Reshaping a nanobody against a YbhB/YbcL family protein

The target is a YbhB/YbcL family Raf kinase inhibitor-like protein from Lactobacillaceae, possibly just one domain of it: MKIEIPTMNGFIPDCYSKFANADQKIDGKPSRSFPIFITDAPDNAKTLAIYFRDFDSVPVCGFTWIHWLAANLPVQEIPANISHSKNKSIDFVQGNNSNISKFLGENSGPVEGYTGPMPPDKTHYYTLTVYALDT

The starting binder is a 112-residue nanobody: EVQLVESGGGLVQAGGSLRLSCVASGITLSEHLIAWYRQPPGNERDWVATINGGRIRYADSVKGRFTVSRDNAKNTLYLQMNSLEPEDTATYYCWDAFTDIWGQGTLVTVSS

The site on the target combines strand residues, including K2, E4, F37 and T39, with loop residues such as P6, M8, P13, Y16, R32 and A80. The nanobody's CDR2 faces the strands, its CDR3 meets the loops, and its L33, Y37 and W47 gather around target F37. Numbering runs sequentially along each chain and follows no antibody scheme.

All structures and binding effects here are computed, not measured, and may be mistaken. Each mutant is made from the working design, meaning the best so far, and compared with it. Substitutions are always in the binder.

What does D100S do to affinity for the target? Prediction: it reduces it sharply. D100, in CDR3, lies against target R32 and forms a salt bridge with it. Serine is shorter and neutral, and the mutant has no reliable binding pose. Losing the charge pair is a plausible cause, at least in this sequence context.

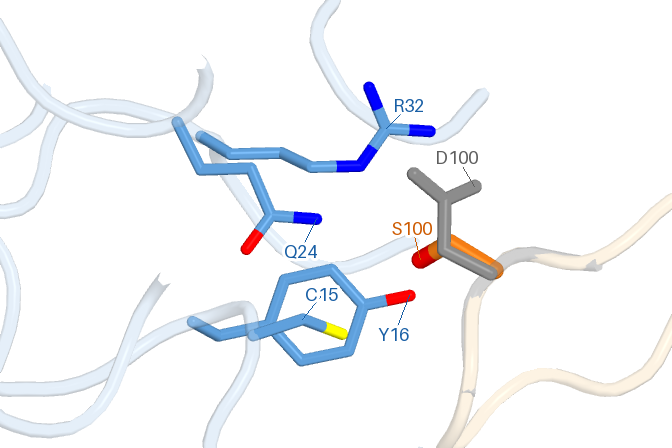
D100S laid onto the earlier design's pose near target Y16 and R32, with the old side chain gray, the new one orange and target residues blue. Dashes in these pictures mark polar contacts in a single prediction; some don't hold up in repeat predictions, and the text doesn't count them.

Is W95F expected to enhance or reduce affinity? Prediction: it enhances it. In CDR3, W95 rests on target P35 and A80, whereas the smaller phenylalanine only grazes those residues and target Y16. Lighter contact does not itself explain a gain, though the tryptophan may be too bulky for the space. W95F joins the working design.

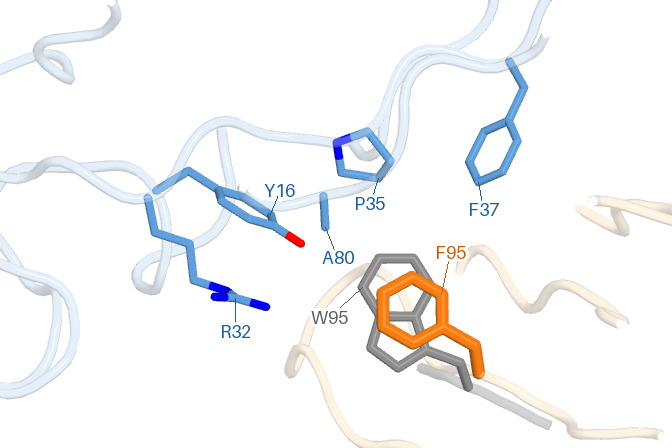
W95F with target Y16, P35, F37 and A80.

Would F98W+D100N be preferred over the working design? Prediction: no, it binds far worse. F98 in CDR3 covers target P6, T7, M8 and P13. Tryptophan needs more room there, while asparagine removes the charge that pairs with target R32. No dependable pose emerges, and either substitution could be responsible.

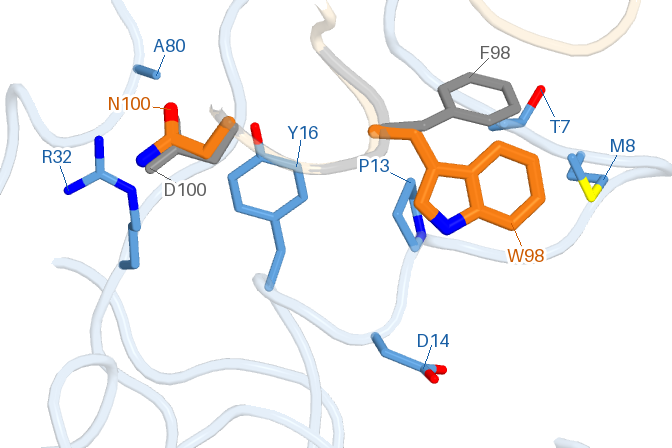
F98W+D100N laid onto the earlier pose, with target M8, P13, Y16 and R32.

Is E31D worth synthesizing for tighter binding? Prediction: probably not, as binding looks unchanged. E31 in CDR1 just brushes target M8, and the shorter aspartate makes no lasting contact. A salt bridge from binder R57 to target E4, present at the start but not in the current model, reappears without evident benefit.

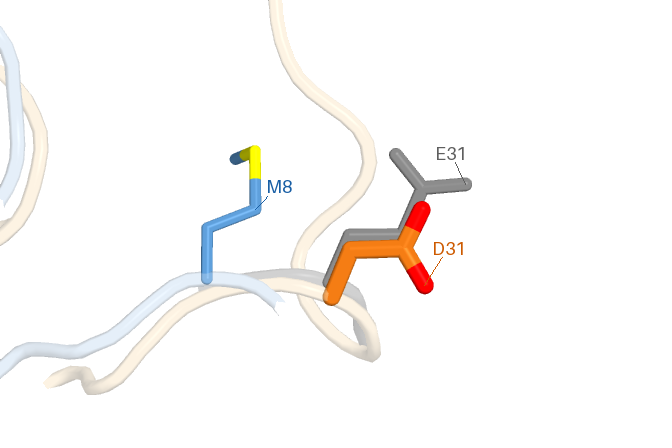
E31D beside target M8.

Is H32F+Y58D bad news for binding? Prediction: yes, very bad. Binder H32 in CDR1 and Y58 in CDR2 only skim target M8 and T39, respectively, yet the mutant cannot be placed with confidence. Such faint contacts do not explain the loss. One possibility is that these residues help support the nanobody's own loops.

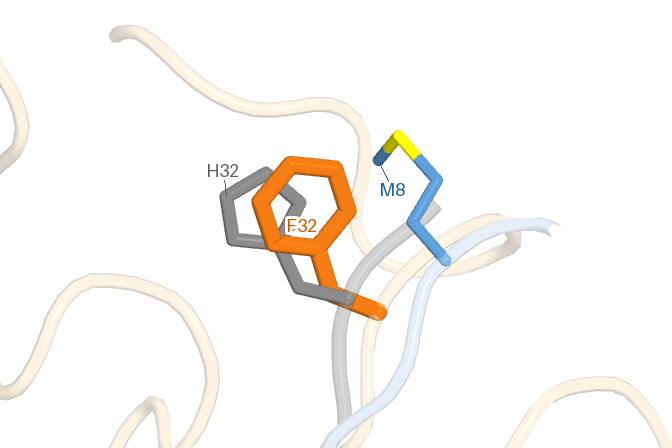
The H32F substitution beside target M8.

How does A35G+F98Y affect affinity? Prediction: it lowers it greatly. Binder A35, in CDR1, sits against target F37. Glycine removes that methyl group and loosens the backbone, while tyrosine at 98 adds a hydroxyl near target P6, M8 and P13. Either could upset a largely nonpolar fit, and the model finds no convincing pose.

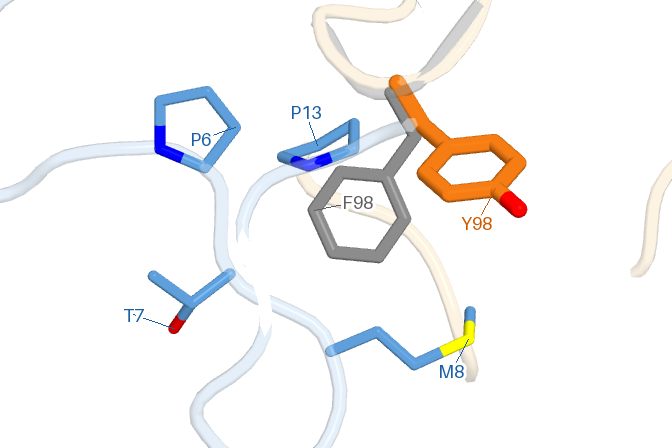
The F98Y substitution laid onto the earlier pose, with target P6, T7, M8 and P13.

Should T50L strengthen or weaken binding? Prediction: it strengthens it. T50 in CDR2 contacts target F37, and leucine keeps that contact while also reaching target E4. Nearby, binder L33 picks up target I5, R55 settles against E4 and R57 regains its salt bridge to E4, although N52 packs less closely there. The longer, nonpolar side chain probably fills the space beside the F37 ring better. The working design now carries T50L+W95F.

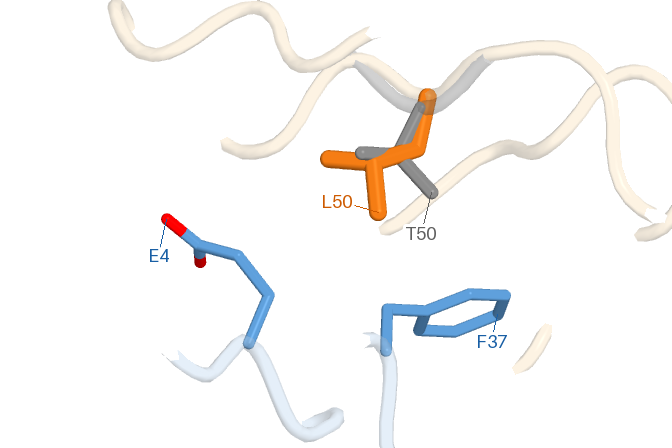
T50L with target E4 and F37.

Would L33R+F95L engage the target better than the working design? Prediction: no, it is much weaker, with no credible pose. L33 in CDR1 nestles among target E4, I5, P6 and F37. Arginine might seem a partner for E4, but it brings a charge into mostly nonpolar surroundings. F95L also removes a ring that lightly touches target Y16, P35 and A80, so the blame cannot be assigned.

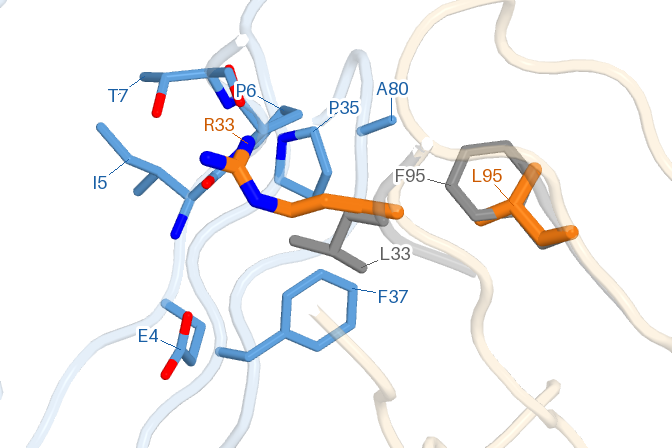
L33R+F95L with target E4, I5, P6, P35, F37 and A80.

Is L50R+R57I worth making for a tighter binder? Prediction: no, it probably binds far worse. The pair effectively moves a positive charge within CDR2. Position 57 loses its salt bridge to target E4, and an arginine replaces the leucine against target F37. Burying that charge could be costly, though it is not tested alone. The complex has no trustworthy pose.

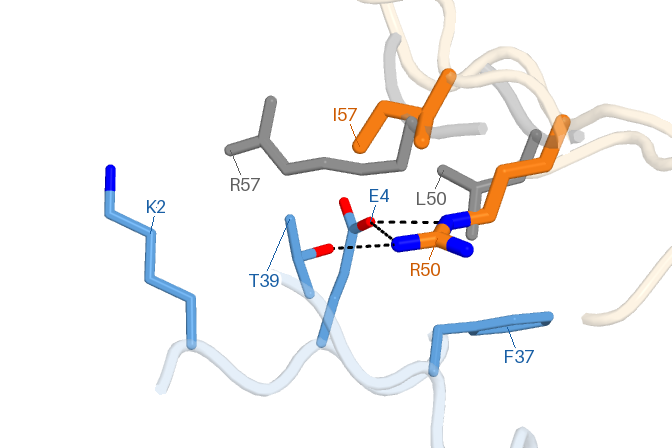
L50R+R57I with target K2, E4, F37 and T39.

Does E31A spell trouble for binding? Prediction: no, it is neither good nor bad. Alanine brushes target M8 much as glutamate does. Together with E31D, this suggests that neither the length nor the charge of this side chain matters much. The working design keeps E31.

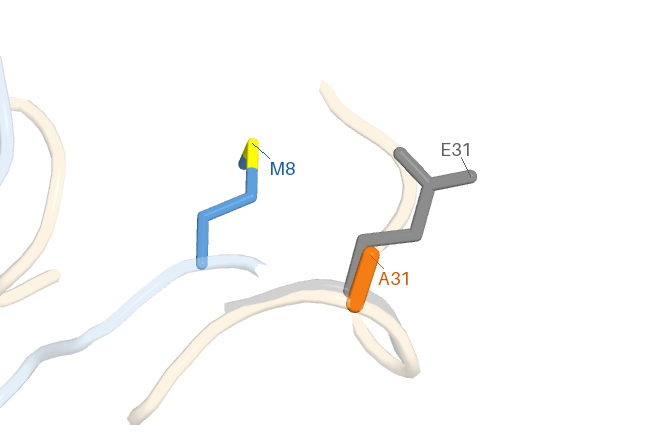
E31A beside target M8.

What does A97P do to affinity? Prediction: it leaves it about the same. A97 in CDR3 touches target P6, and its backbone hydrogen bonds to target Y16. Proline retains both and adds target P35, while binder F95 closes on target A80. The loop seems to accept the rigid ring, but the added contact brings no clear gain, and alanine stays.

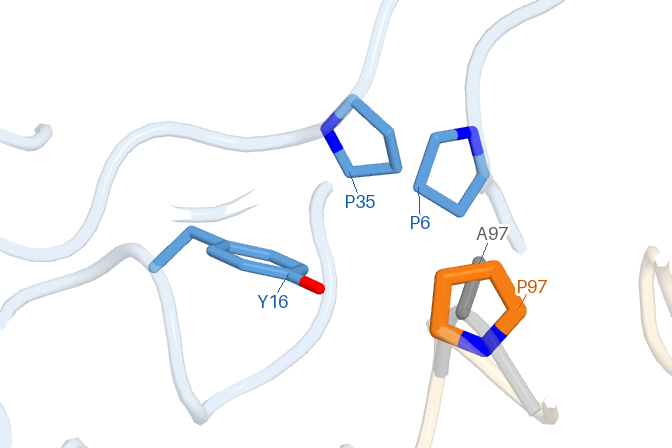
A97P with target P6, Y16 and P35.

Is Y58T+A97V expected to raise or lower affinity? Prediction: it lowers it steeply, leaving no reliable pose. Branched valine may fit poorly beside target P6 and Y16, even though proline is tolerated. Alternatively, the binder may need Y58 despite its marginal contact with target T39. Both mutants that replace it fare badly, but each carries a second substitution.

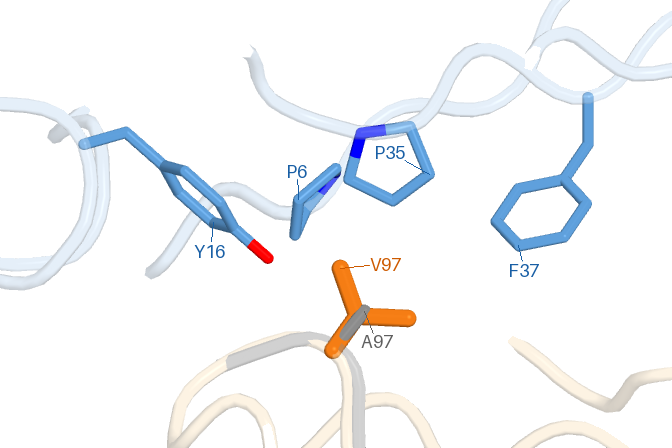
The A97V substitution laid onto the earlier pose, with target P6, Y16, P35 and F37.

Would R55Y be preferred over the working design? Prediction: no, the working design binds better. R55 in CDR2 lies along target E4 and forms a salt bridge with it. Tyrosine keeps the contact but cannot pair charges, and binder L33 loses touch with E4 too. This single substitution suggests that the positive charge is useful here.

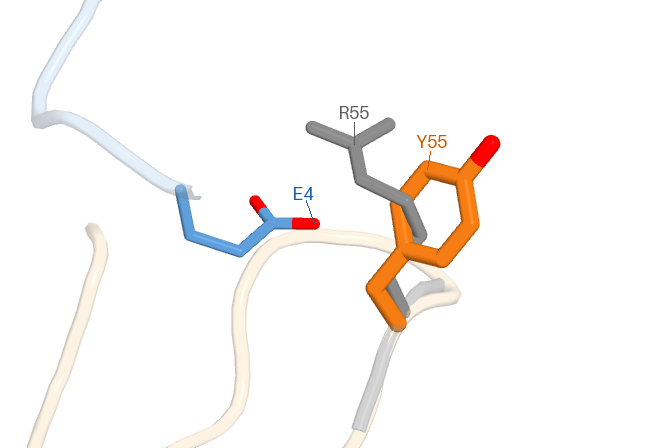
R55Y beside target E4.

Is E31F+R55Y worth synthesizing for tighter binding? Prediction: no, it probably binds worse. Phenylalanine at 31 still only grazes target M8, and Y55, without the salt bridge, hardly reaches target E4. A new contact between binder D100 and target C15 does not compensate. Since R55Y alone gives a similar result, it is the likely cause.

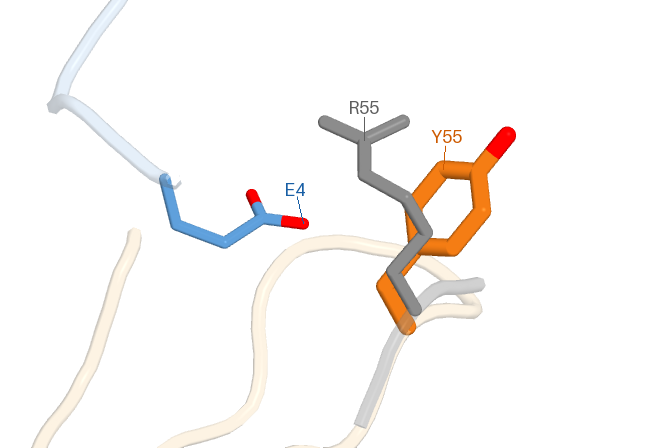
The R55Y substitution of E31F+R55Y, beside target E4.

Is L50T+F98Y bad news for binding? Prediction: yes, the loss is large. Threonine at 50 keeps target F37 but gives up target E4, and tyrosine at 98 keeps target T7, M8 and P13 but loses P6. Binder L33 also leaves E4, and a salt bridge from binder K63 to target D40 disappears. Undoing T50L probably accounts for some of the drop, and the tyrosine may add to it.

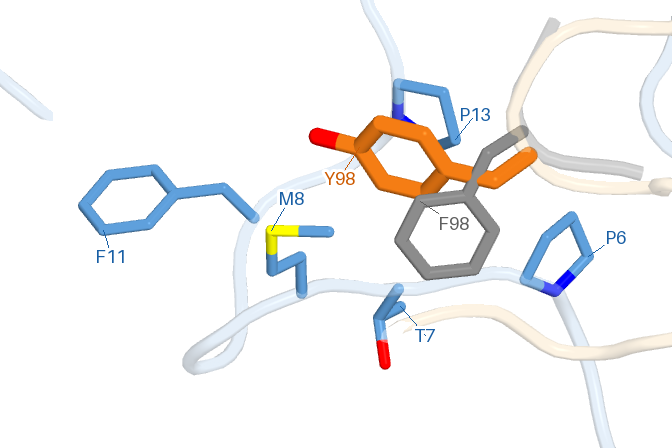
The F98Y substitution of L50T+F98Y, with target P6, T7, M8, F11 and P13.

How does R57N affect affinity? Prediction: it makes little difference. R57 in CDR2 forms a salt bridge with target E4 but also sits near the positive target K2. Asparagine drops both interactions and stays against target T39. The lost attraction and the relieved repulsion may roughly cancel, and R57 is retained.

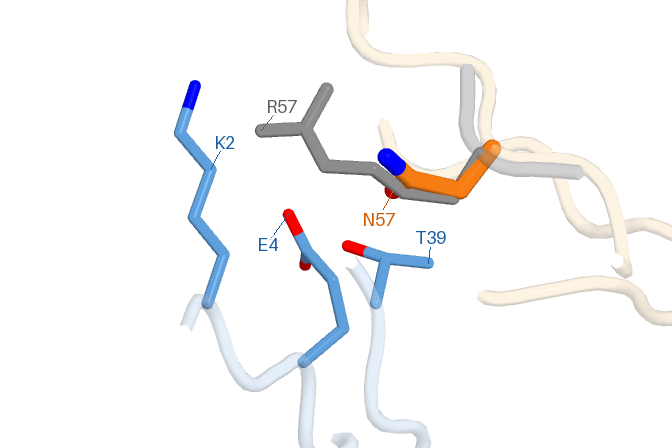
R57N with target K2, E4 and T39.

Is F98T+D100S expected to enhance or reduce affinity? Prediction: it enhances it. The smaller threonine keeps target M8 and P13 while releasing P6 and T7. Serine trades the salt bridge with target R32 for a hydrogen bond and rests against target Y16, and binder F95 moves onto target A80. Shrinking both side chains may let CDR3 seat more closely.

D100S alone is strongly unfavorable in the starting design, so its predicted effect seems to depend on context. That context now differs at positions 50, 95 and 98, and neither new substitution can claim the gain alone. Both enter the working design.

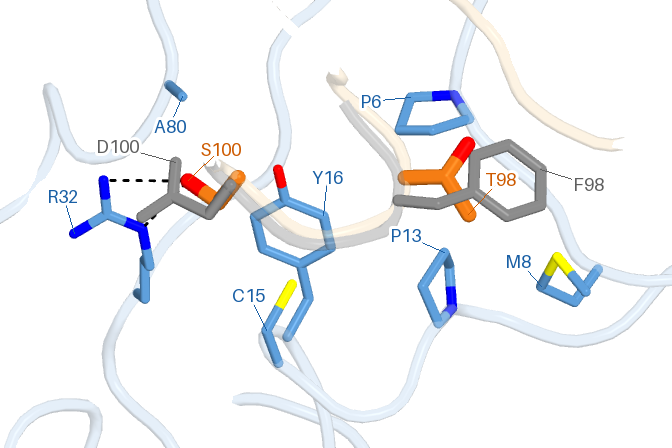
F98T+D100S with target M8, P13, Y16, R32 and A80.

The best design overall is T50L+W95F+F98T+D100S, predicted to bind far better than the start, with moderate confidence in its modelled interface: EVQLVESGGGLVQAGGSLRLSCVASGITLSEHLIAWYRQPPGNERDWVALINGGRIRYADSVKGRFTVSRDNAKNTLYLQMNSLEPEDTATYYCFDATTSIWGQGTLVTVSS

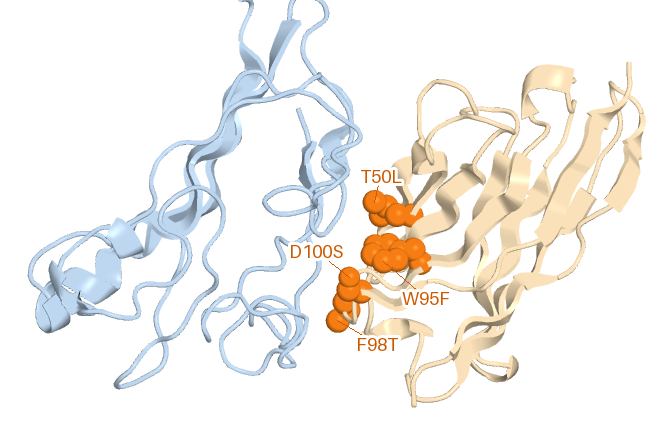
The final complex, with the target pale blue, the binder pale orange and side chains that differ from the start as orange spheres.

For this target, the predictions favor a nonpolar cluster around its F37. The binder supplies L33, A35, Y37, W47 and L50, with leucine preferred to threonine at 50. Binder Y37, which also hydrogen bonds to target E77, and W47 are never varied. Beside this cluster, target E4 favors a positive partner at binder position 55 and takes a hydrogen bond from N52. Binder position 57 accepts arginine or asparagine, and 31 appears permissive.

Against the target's loops, the predictions favor a compact CDR3: phenylalanine over tryptophan at 95, alanine or proline at 97 with the backbone bond to target Y16, and threonine at 98 together with a serine at 100 that hydrogen bonds to target R32.

They argue against replacing R55 with tyrosine, or against assuming that serine at 100 works on its own. Arginine at 33 or 50, larger aromatics at 98 and replacements for Y58 also look best avoided, though that evidence comes only from paired substitutions.